User: What is the target?

Reply: It is a sterol-binding domain protein from Kangiella, possibly one domain of a larger chain.

User: Here are the sequences.

Target: MNTAKLINKPTVFIQEIGQQILQPKNLGQLVTTLPKGVNVRLIQWVLNNRLLPQLTGQEFKYLEGRQLAIEIKDARLIVIIGYSSSRLCCYDLLNGTKNQEYRYDATLSIDTLCAIELMQQTVDPDTLFFQRKLSIRGDTELAHHVKNTLDTLPSEVIPNIVRQIMSVYARTLKGS

Starting binder: SLEERIEKLKRSYRKAKALMERMRRELREAPNPTEEQREMLEHNEEHGDQYMRYLKKSIRFLEELAQ

Co-folded model of the target and the binder:
């Protein structure tokens, strides 16, 4: 028997809608409602303005002429990344499955919660790899090189407000 | 620096080795290992060795570059 107050029924309904919208699959679809060119340029801007300055360009030479896919499995997001002319490139952001336009020389696959934990530096990528929570397909040397390069990044790469938002979201994922 | 990158890779190698040894020991000592535990060990026997070989190769390459 539910002893709910009169105002709790609308609150439970709003919470259920919010939980459904916050599921990684639905947020992946929501993110891709932006025009693809906007998403790709934003990702490329972030890579080159937040990530690349923390590293030397030589650490990404293995990507030259190559296509690395980063797959967030439960969000159904696939980001295609490369390196050209001393800059990181974002070739595409896909929702769903891989398409035939890209070579996919290597793929790093991970779920949303684990990706957030890596970005928060609360878990080590090698630990996730050995636990099968981070998987690698294709050219494994390329993928491991990228994985280890990203692991050298200082925490300042992620702005504090973004880290706070990710932390709140991660708590909702753990609670589901 | 190049030396910091080398040390980072060496640390990753030691960590990977310790993790694989720990998992082998845990499976050996488990009275009724779960299917998840067996699958994790199989993954680590195949893919962990591959990763450690990658780390050794990368360390050697960077050390030669530092000469």
């Amino acid at each position: 028997m539910n002893t709910a107050k009169l105002i709790n029924k609308p609150t439970v309904f709003i919470q259920e809608i919010g939980q459904q919208i916050l599921q990684p699959k639905n947020l992946g679809q929501l993110v891709t409602t932006l025009p693809k060119g906007v998403n790709v340029r934003l990702i490329q801007w972030v890579l080159n303005n937040r990530l690349l300055p923390q590293l030397t360009g030589q650490e990404f030479k293995y990507l030259e002429g190559r296509q690395l896919a980063i797959e967030i499995k439960d969000a159904r997001l696939i980001v295609i990344i490369g390196y050209s002319s001393s800059r990181l490139c974002c070739y595409d952001l896909l929702n769903g499955t891989k398409n035939q336009e890209y070579r996919y020389d290597a793929t790093l696959s991970i779920d949303t919660l684990c990706a957030i934990e890596l970005m928060q530096q609360t878990v080590d990528p090698d630990t996730l790899f050995f636990q099968r929570k981070l998987s690698i397909r294709g050219d494994t040397e390329l993928a491991h090189h990228v994985k280890n390069t990203l692991d050298t990044l200082p925490s300042e790469v992620i702005p504090n407000i973004v880290r706070q938002i990710m932390s709140v979201y991660a708590r909702t994922l753990k609670g589901s | 620096s190049l030396e910091e990158r080398i040390e980072k890779l060496k640390r990753s190698y030691r960590k990977a080795k310790a993790l694989m040894e720990r998992m082998r020991r845990e499976l050996r000592e488990a009275p009724n290992p779960t299917e998840e535990q067996r699958e994790m060990l199989e993954h680590n026997e195949e893919h962990g060795d591959q990763y450690m070989r990658y780390l050794k190769k990368s360390i050697r390459f960077l050390e030669e570059l530092a000469q």

Where does this 67-residue minibinder sit?

Reply: Its two helices lie across a mostly helical site, where the target's F129 and F130 are surrounded by polar residues such as D126, R132, H144, K147 and D151. All structures and binding outcomes here come from computational prediction rather than measurement. Each design is compared with the parent, the best one so far.

User: The binder's M23, in helix 1, grazes target F130, and its L55, in helix 2, grazes target N148. Which binds more tightly, M23I+L55A or the parent?

Reply: The parent, by a wide predicted margin. The variant has no reliable pose. Such light contacts hardly explain that; the mutations may disturb packing between the binder's helices, and either could be responsible.

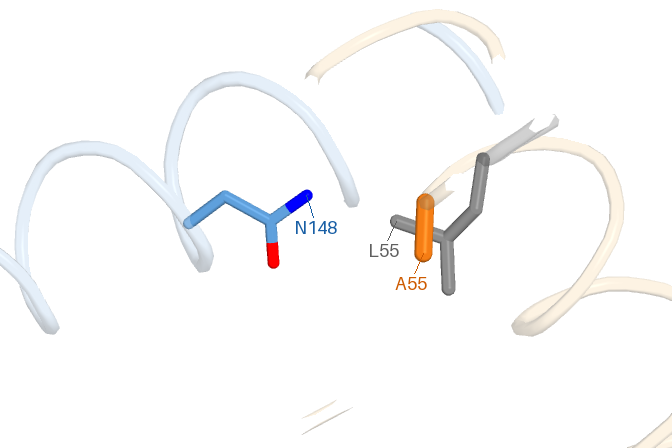
L55A is shown near target N148, with the old side chain gray, the new one orange and target residues blue. These views use one predicted model apiece and draw its polar contacts as dashes; the text follows the consensus of the predictions, so the two can differ.

User: Binder H47, in helix 2, only brushes target F129. Assess whether H47F damages binding.

Reply: It does; predicted binding suffers badly, and the model cannot place the binder with confidence. Phenylalanine might seem a natural partner for F129, but histidine's smaller size or polarity apparently matters here.

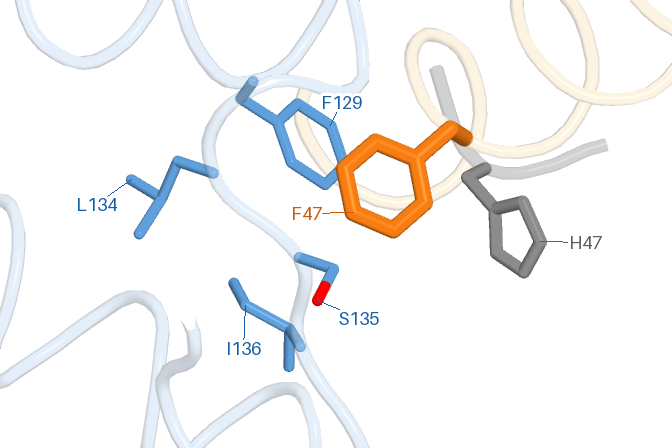
H47F is overlaid on the parent's pose near target F129, L134, S135 and I136.

User: Binder R5, in helix 1, forms a salt bridge with target E59. Binder Y51, in helix 2, hydrogen-bonds to target D126, K147 and N148 and rests against D126, F129, F130 and H144. Is R5E+Y51L worth it?

Reply: Probably not; binding is predicted to fall sharply, with no dependable pose. Glutamate could repel target E59, while leucine lacks tyrosine's ring and hydroxyl. This pair cannot separate those effects.

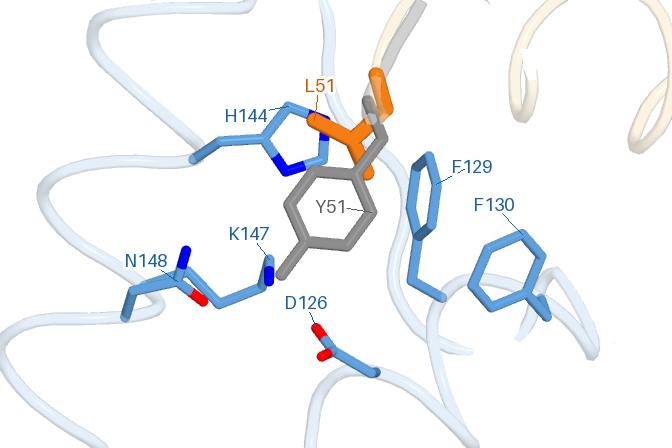
Y51L is overlaid on the parent's pose among target D126, F129, F130, H144, K147 and N148.

User: Binder A18, in helix 1, has no lasting target contact, and M40, in helix 2, leans on target Q131. Does A18R+M40K favour binding or disfavour it?

Reply: The prediction strongly disfavours it, and the pose is uncertain. Lysine may be unwelcome so close to target R132, though A18R could contribute too.

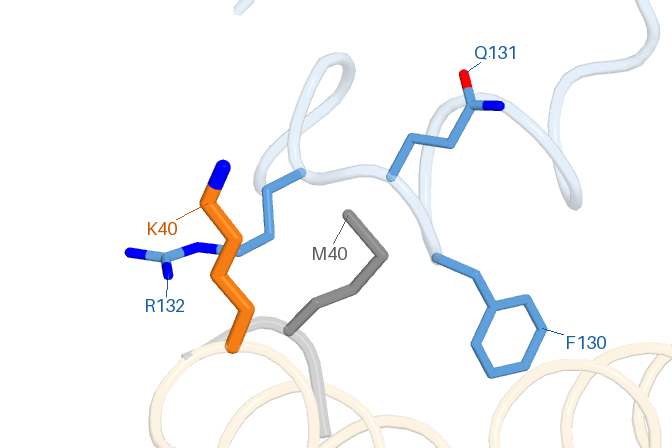
M40K is shown beside target F130, Q131 and R132.

User: In binder helix 1, L9 lightly touches target N148 and A16 sits against target F130. Does binding get worse or better with L9K+A16L?

Reply: Much worse, the model predicts, with no trustworthy pose. Lysine puts charge in place of a nonpolar side chain, and leucine may crowd target F130. Either might account for it.

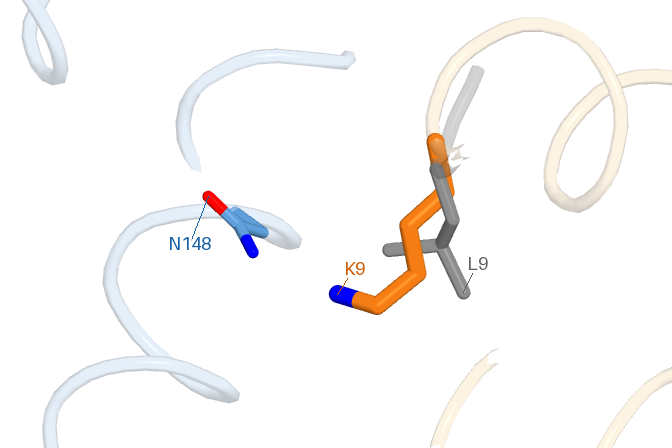
L9K is overlaid on the parent's pose near target N148.

User: Y51T alone replaces the binder tyrosine that reaches target D126, F129, F130, H144, K147 and N148. My colleague thinks it binds more poorly than the parent. Is that true?

Reply: Yes, predicted binding is far poorer, and no convincing pose emerges. Threonine keeps a hydroxyl but is probably too short to reach those partners, and it has no ring to lay against them. This isolates binder Y51 as important.

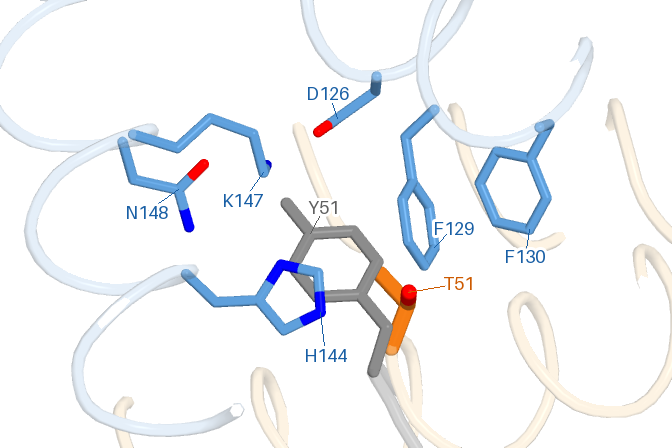
Y51T is overlaid on the parent's pose among target D126, F129, F130, H144, K147 and N148.

User: Binder D49 and F61, both in helix 2, make no persistent target contacts. Which binds more tightly, D49P+F61L or the parent?

Reply: The variant, according to the prediction, so it becomes the parent. Neither new residue holds a target contact, and binder Y51 loses its packing against target F129, so the contacts don't explain the gain. Proline often bends a helix, which might change how the binder sits.

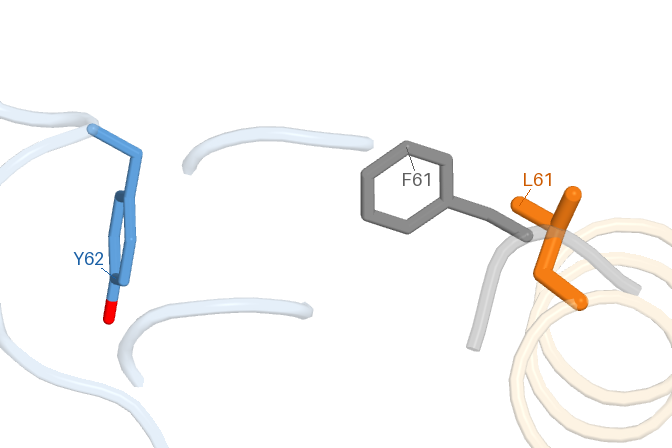
F61L is shown with target Y62.

User: Binder A16 rests on target F130, which binder G48, in helix 2, just skims. Assess whether A16W+G48M damages binding.

Reply: It does; modelled binding suffers. Both new side chains lie against target F130, and the tryptophan also packs against and hydrogen-bonds to target D126. Binder R5 and L9 gain contacts with target T152, and Y51 regains F129. However, binder K8, K15 and M40 lose packing against target T152, D124 and Q131, respectively. The added bulk may shift the binder, trading old contacts for new ones.

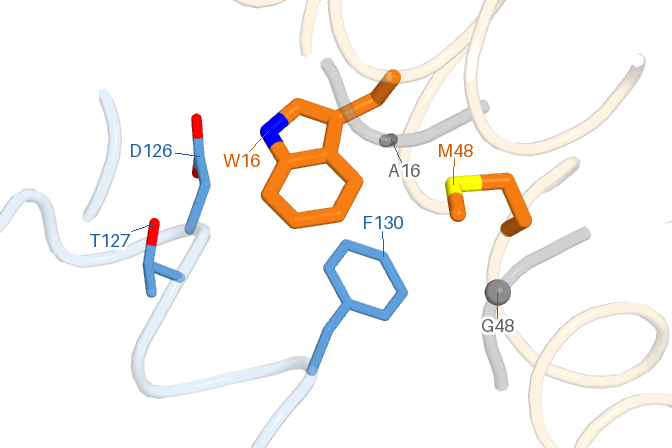
A16W+G48M is shown with target D126, T127 and F130.

User: Binder M40 now lies against target Q131 and R132. Is M40I worth trying?

Reply: Probably, yes. A large gain in binding is predicted, and this becomes the parent. Isoleucine keeps only the contact with target R132. Elsewhere, binder L19 gains packing against target D126, while binder K8 loses packing against target D151. A compact, less flexible hydrophobic side chain may sit better along the arginine's carbon chain, which also fits the poor result with lysine here. The contacts alone don't explain so large a gain.

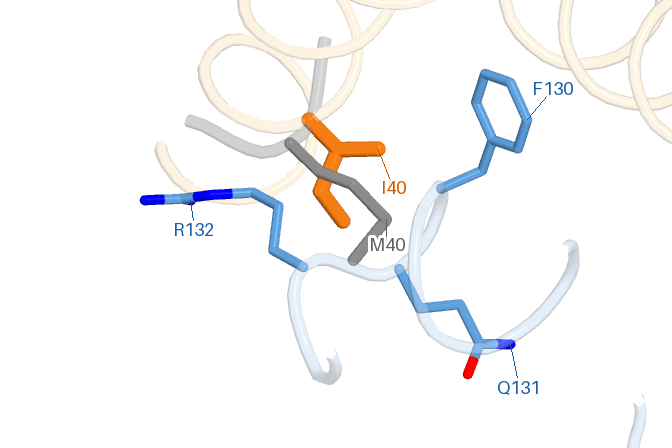
M40I is shown beside target F130, Q131 and R132.

User: Binder L61 makes slight contact with target H145. Does restoring phenylalanine with L61F favour binding or disfavour it?

Reply: Neither, the predictions suggest, so leucine stays. The ring reaches target E59 and H145, and binder A16, L19 and M23 gain packing, but binder Q50 loses its hydrogen bond to target T140. This tolerance hints that D49P drove the earlier gain, although M40I has since changed the background.

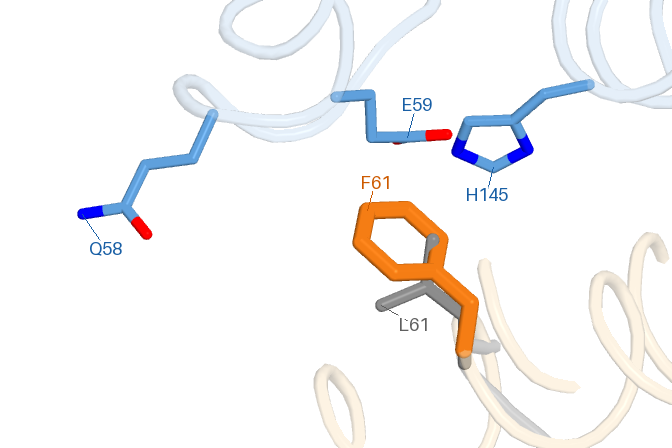
L61F is shown with target Q58, E59 and H145.

User: Binder N44, in helix 2, touches target F130. Binder Y51 hydrogen-bonds to target D126 and K147 and nestles against F129, F130 and H144. Does binding get worse or better with N44R+Y51W?

Reply: Worse, by prediction. Arginine still touches target F130. Tryptophan keeps the packing and a hydrogen bond to target D126, and adds P125, but loses the hydrogen bonds to K147 and the D126 backbone. Alongside the leucine and threonine results, this suggests the position needs both a ring and a well-placed hydroxyl, though N44R may share the blame.

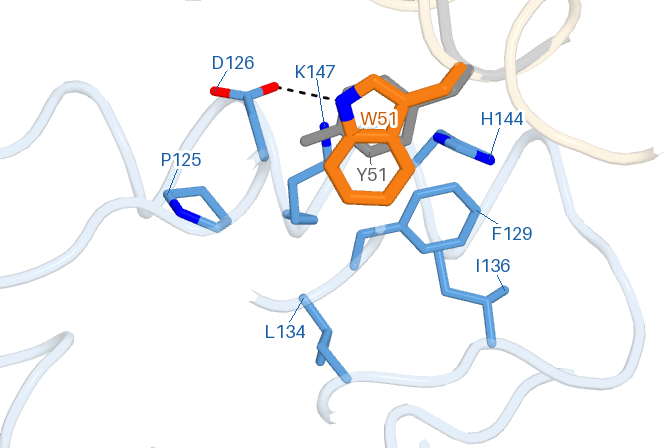
Y51W is shown among target P125, D126, F129, L134, I136, H144 and K147.

User: In helix 1, binder R5 pairs with target E59 and hydrogen-bonds to T152, while binder K8 pairs with target D151. Is my colleague right that R5M+K8R binds more poorly than the parent?

Reply: No, predicted binding is comparable, and the parent stays. Both salt bridges go, but methionine still rests on target T152, and the new arginine hydrogen-bonds to the T152 backbone and lies against T152 and P154. Those contacts, with small shifts elsewhere, may compensate. Exposed salt bridges often contribute little because water competes for the charges.

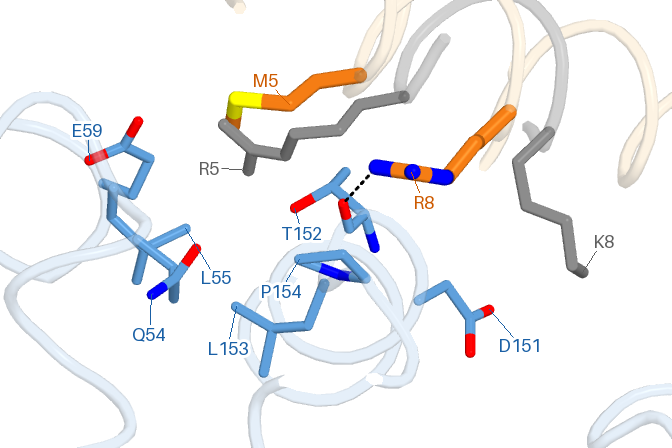
R5M+K8R is shown with target Q54, L55, E59, D151, T152, L153 and P154.

User: Binder K15, in helix 1, forms a salt bridge with target D124 and a hydrogen bond to T127, and binder N44 touches target F130. Which binds more tightly, K15A+N44L or the parent?

Reply: The parent is predicted to be far tighter, and the variant's placement is unreliable. Alanine cannot make lysine's polar contacts, and leucine may fit poorly where asparagine sat. Both designs that replace binder N44 lose ground, but neither isolates it.

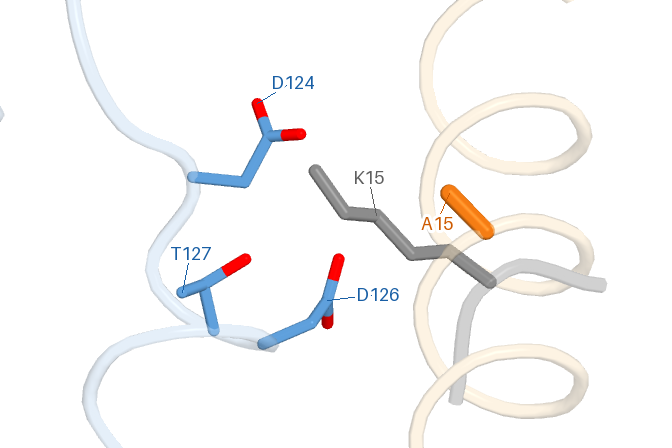
K15A is overlaid on the parent's pose near target D124, D126 and T127.

User: At opposite ends of helix 2, binder E39 forms a salt bridge with target R132, and binder L65 grazes target T56. Assess whether E39Y+L65E damages binding.

Reply: It does; computed binding weakens. Tyrosine lies against target R132 without the charge pairing, glutamate rests on target T56, and binder H43 loses its packing against target F129. The missing salt bridge is a plausible cause, but L65E cannot be excluded.

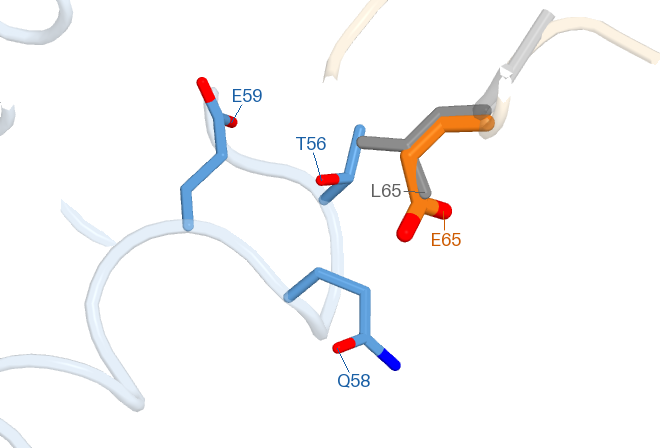
L65E is shown with target T56, Q58 and E59.

User: Binder H43, in helix 2, lies against target F129 and R132 and hydrogen-bonds to the F129 backbone. Is H43S worth it?

Reply: Probably not; a steep fall in binding is predicted. Serine touches and hydrogen-bonds to target R132 but loses F129 entirely. New contacts from binder K8 to target D151 and binder Y54 to target H145 don't make up for it. Histidine probably suits this spot because one ring supplies both packing and a hydrogen bond to the backbone.

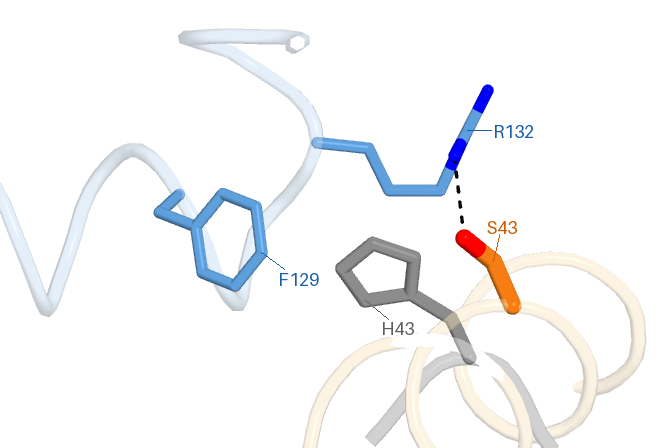
H43S is shown beside target F129 and R132.

User: Binder S12, in helix 1, hydrogen-bonds to target D126 and D151. Binder S58, in helix 2, touches and hydrogen-bonds to target N148. Does S12R+S58D favour binding or disfavour it?

Reply: The prediction favours it, and it becomes the parent. Arginine forms salt bridges with target D126 and D151, hydrogen-bonds to N148 and lies against P125. Aspartate hydrogen-bonds to target H145 and N148. These gains appear to outweigh the arginine's closeness to the positive target K147 and some losses elsewhere, including binder Q50's hydrogen bond to target T140. Neither mutation can be credited alone.

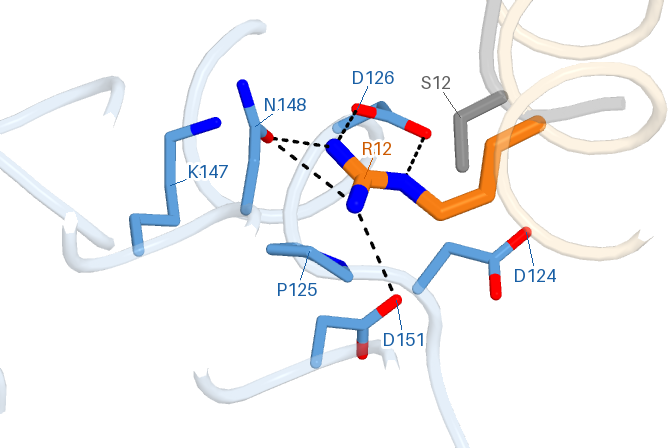
S12R is shown among target D124, P125, D126, K147, N148 and D151.

User: Which design is best overall?

Reply: The one carrying S12R+M40I+D49P+S58D+F61L. It is predicted to bind far better than the starting binder, with a confidently modelled interface.

Its sequence is: SLEERIEKLKRRYRKAKALMERMRRELREAPNPTEEQREILEHNEEHGPQYMRYLKKDIRLLEELAQ

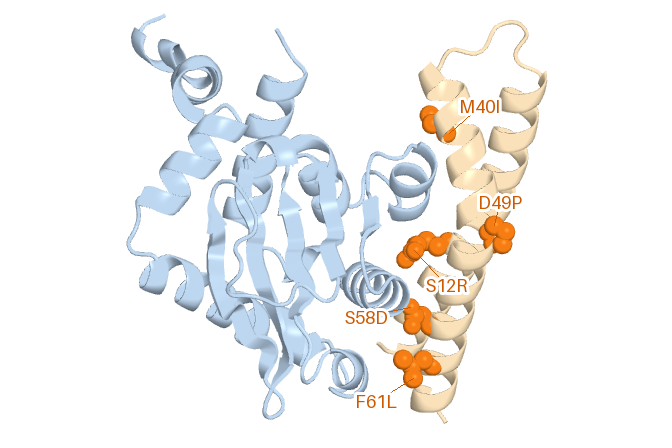
The final complex is shown with the target pale blue, the binder pale orange and the side chains that differ from the start as orange spheres.

User: What does this target want from a binder?

Reply: The predictions favour a close fit around target F129 and F130. Single mutations give the clearest evidence: binder Y51 to combine aromatic packing with hydrogen bonds to target D126 and K147, histidines at binder 43 and 47 beside target F129, and a compact hydrophobic isoleucine at binder 40 against target R132.

Paired mutations give more tentative support for complementary polar residues around that core: binder R12 between target D126 and D151, binder K15 by target D124, binder E39 by target R132, and binder D58 by target H145 and N148. Binder positions 5, 8 and 61 tolerate some change, and P49 may help indirectly.

The predictions argue against shortening binder H43 or Y51 and against phenylalanine at 47. Less certainly, they disfavour lysine at 40, replacing N44, and extra bulk at 16 or 48, where added contacts with the target do not bring better predicted binding.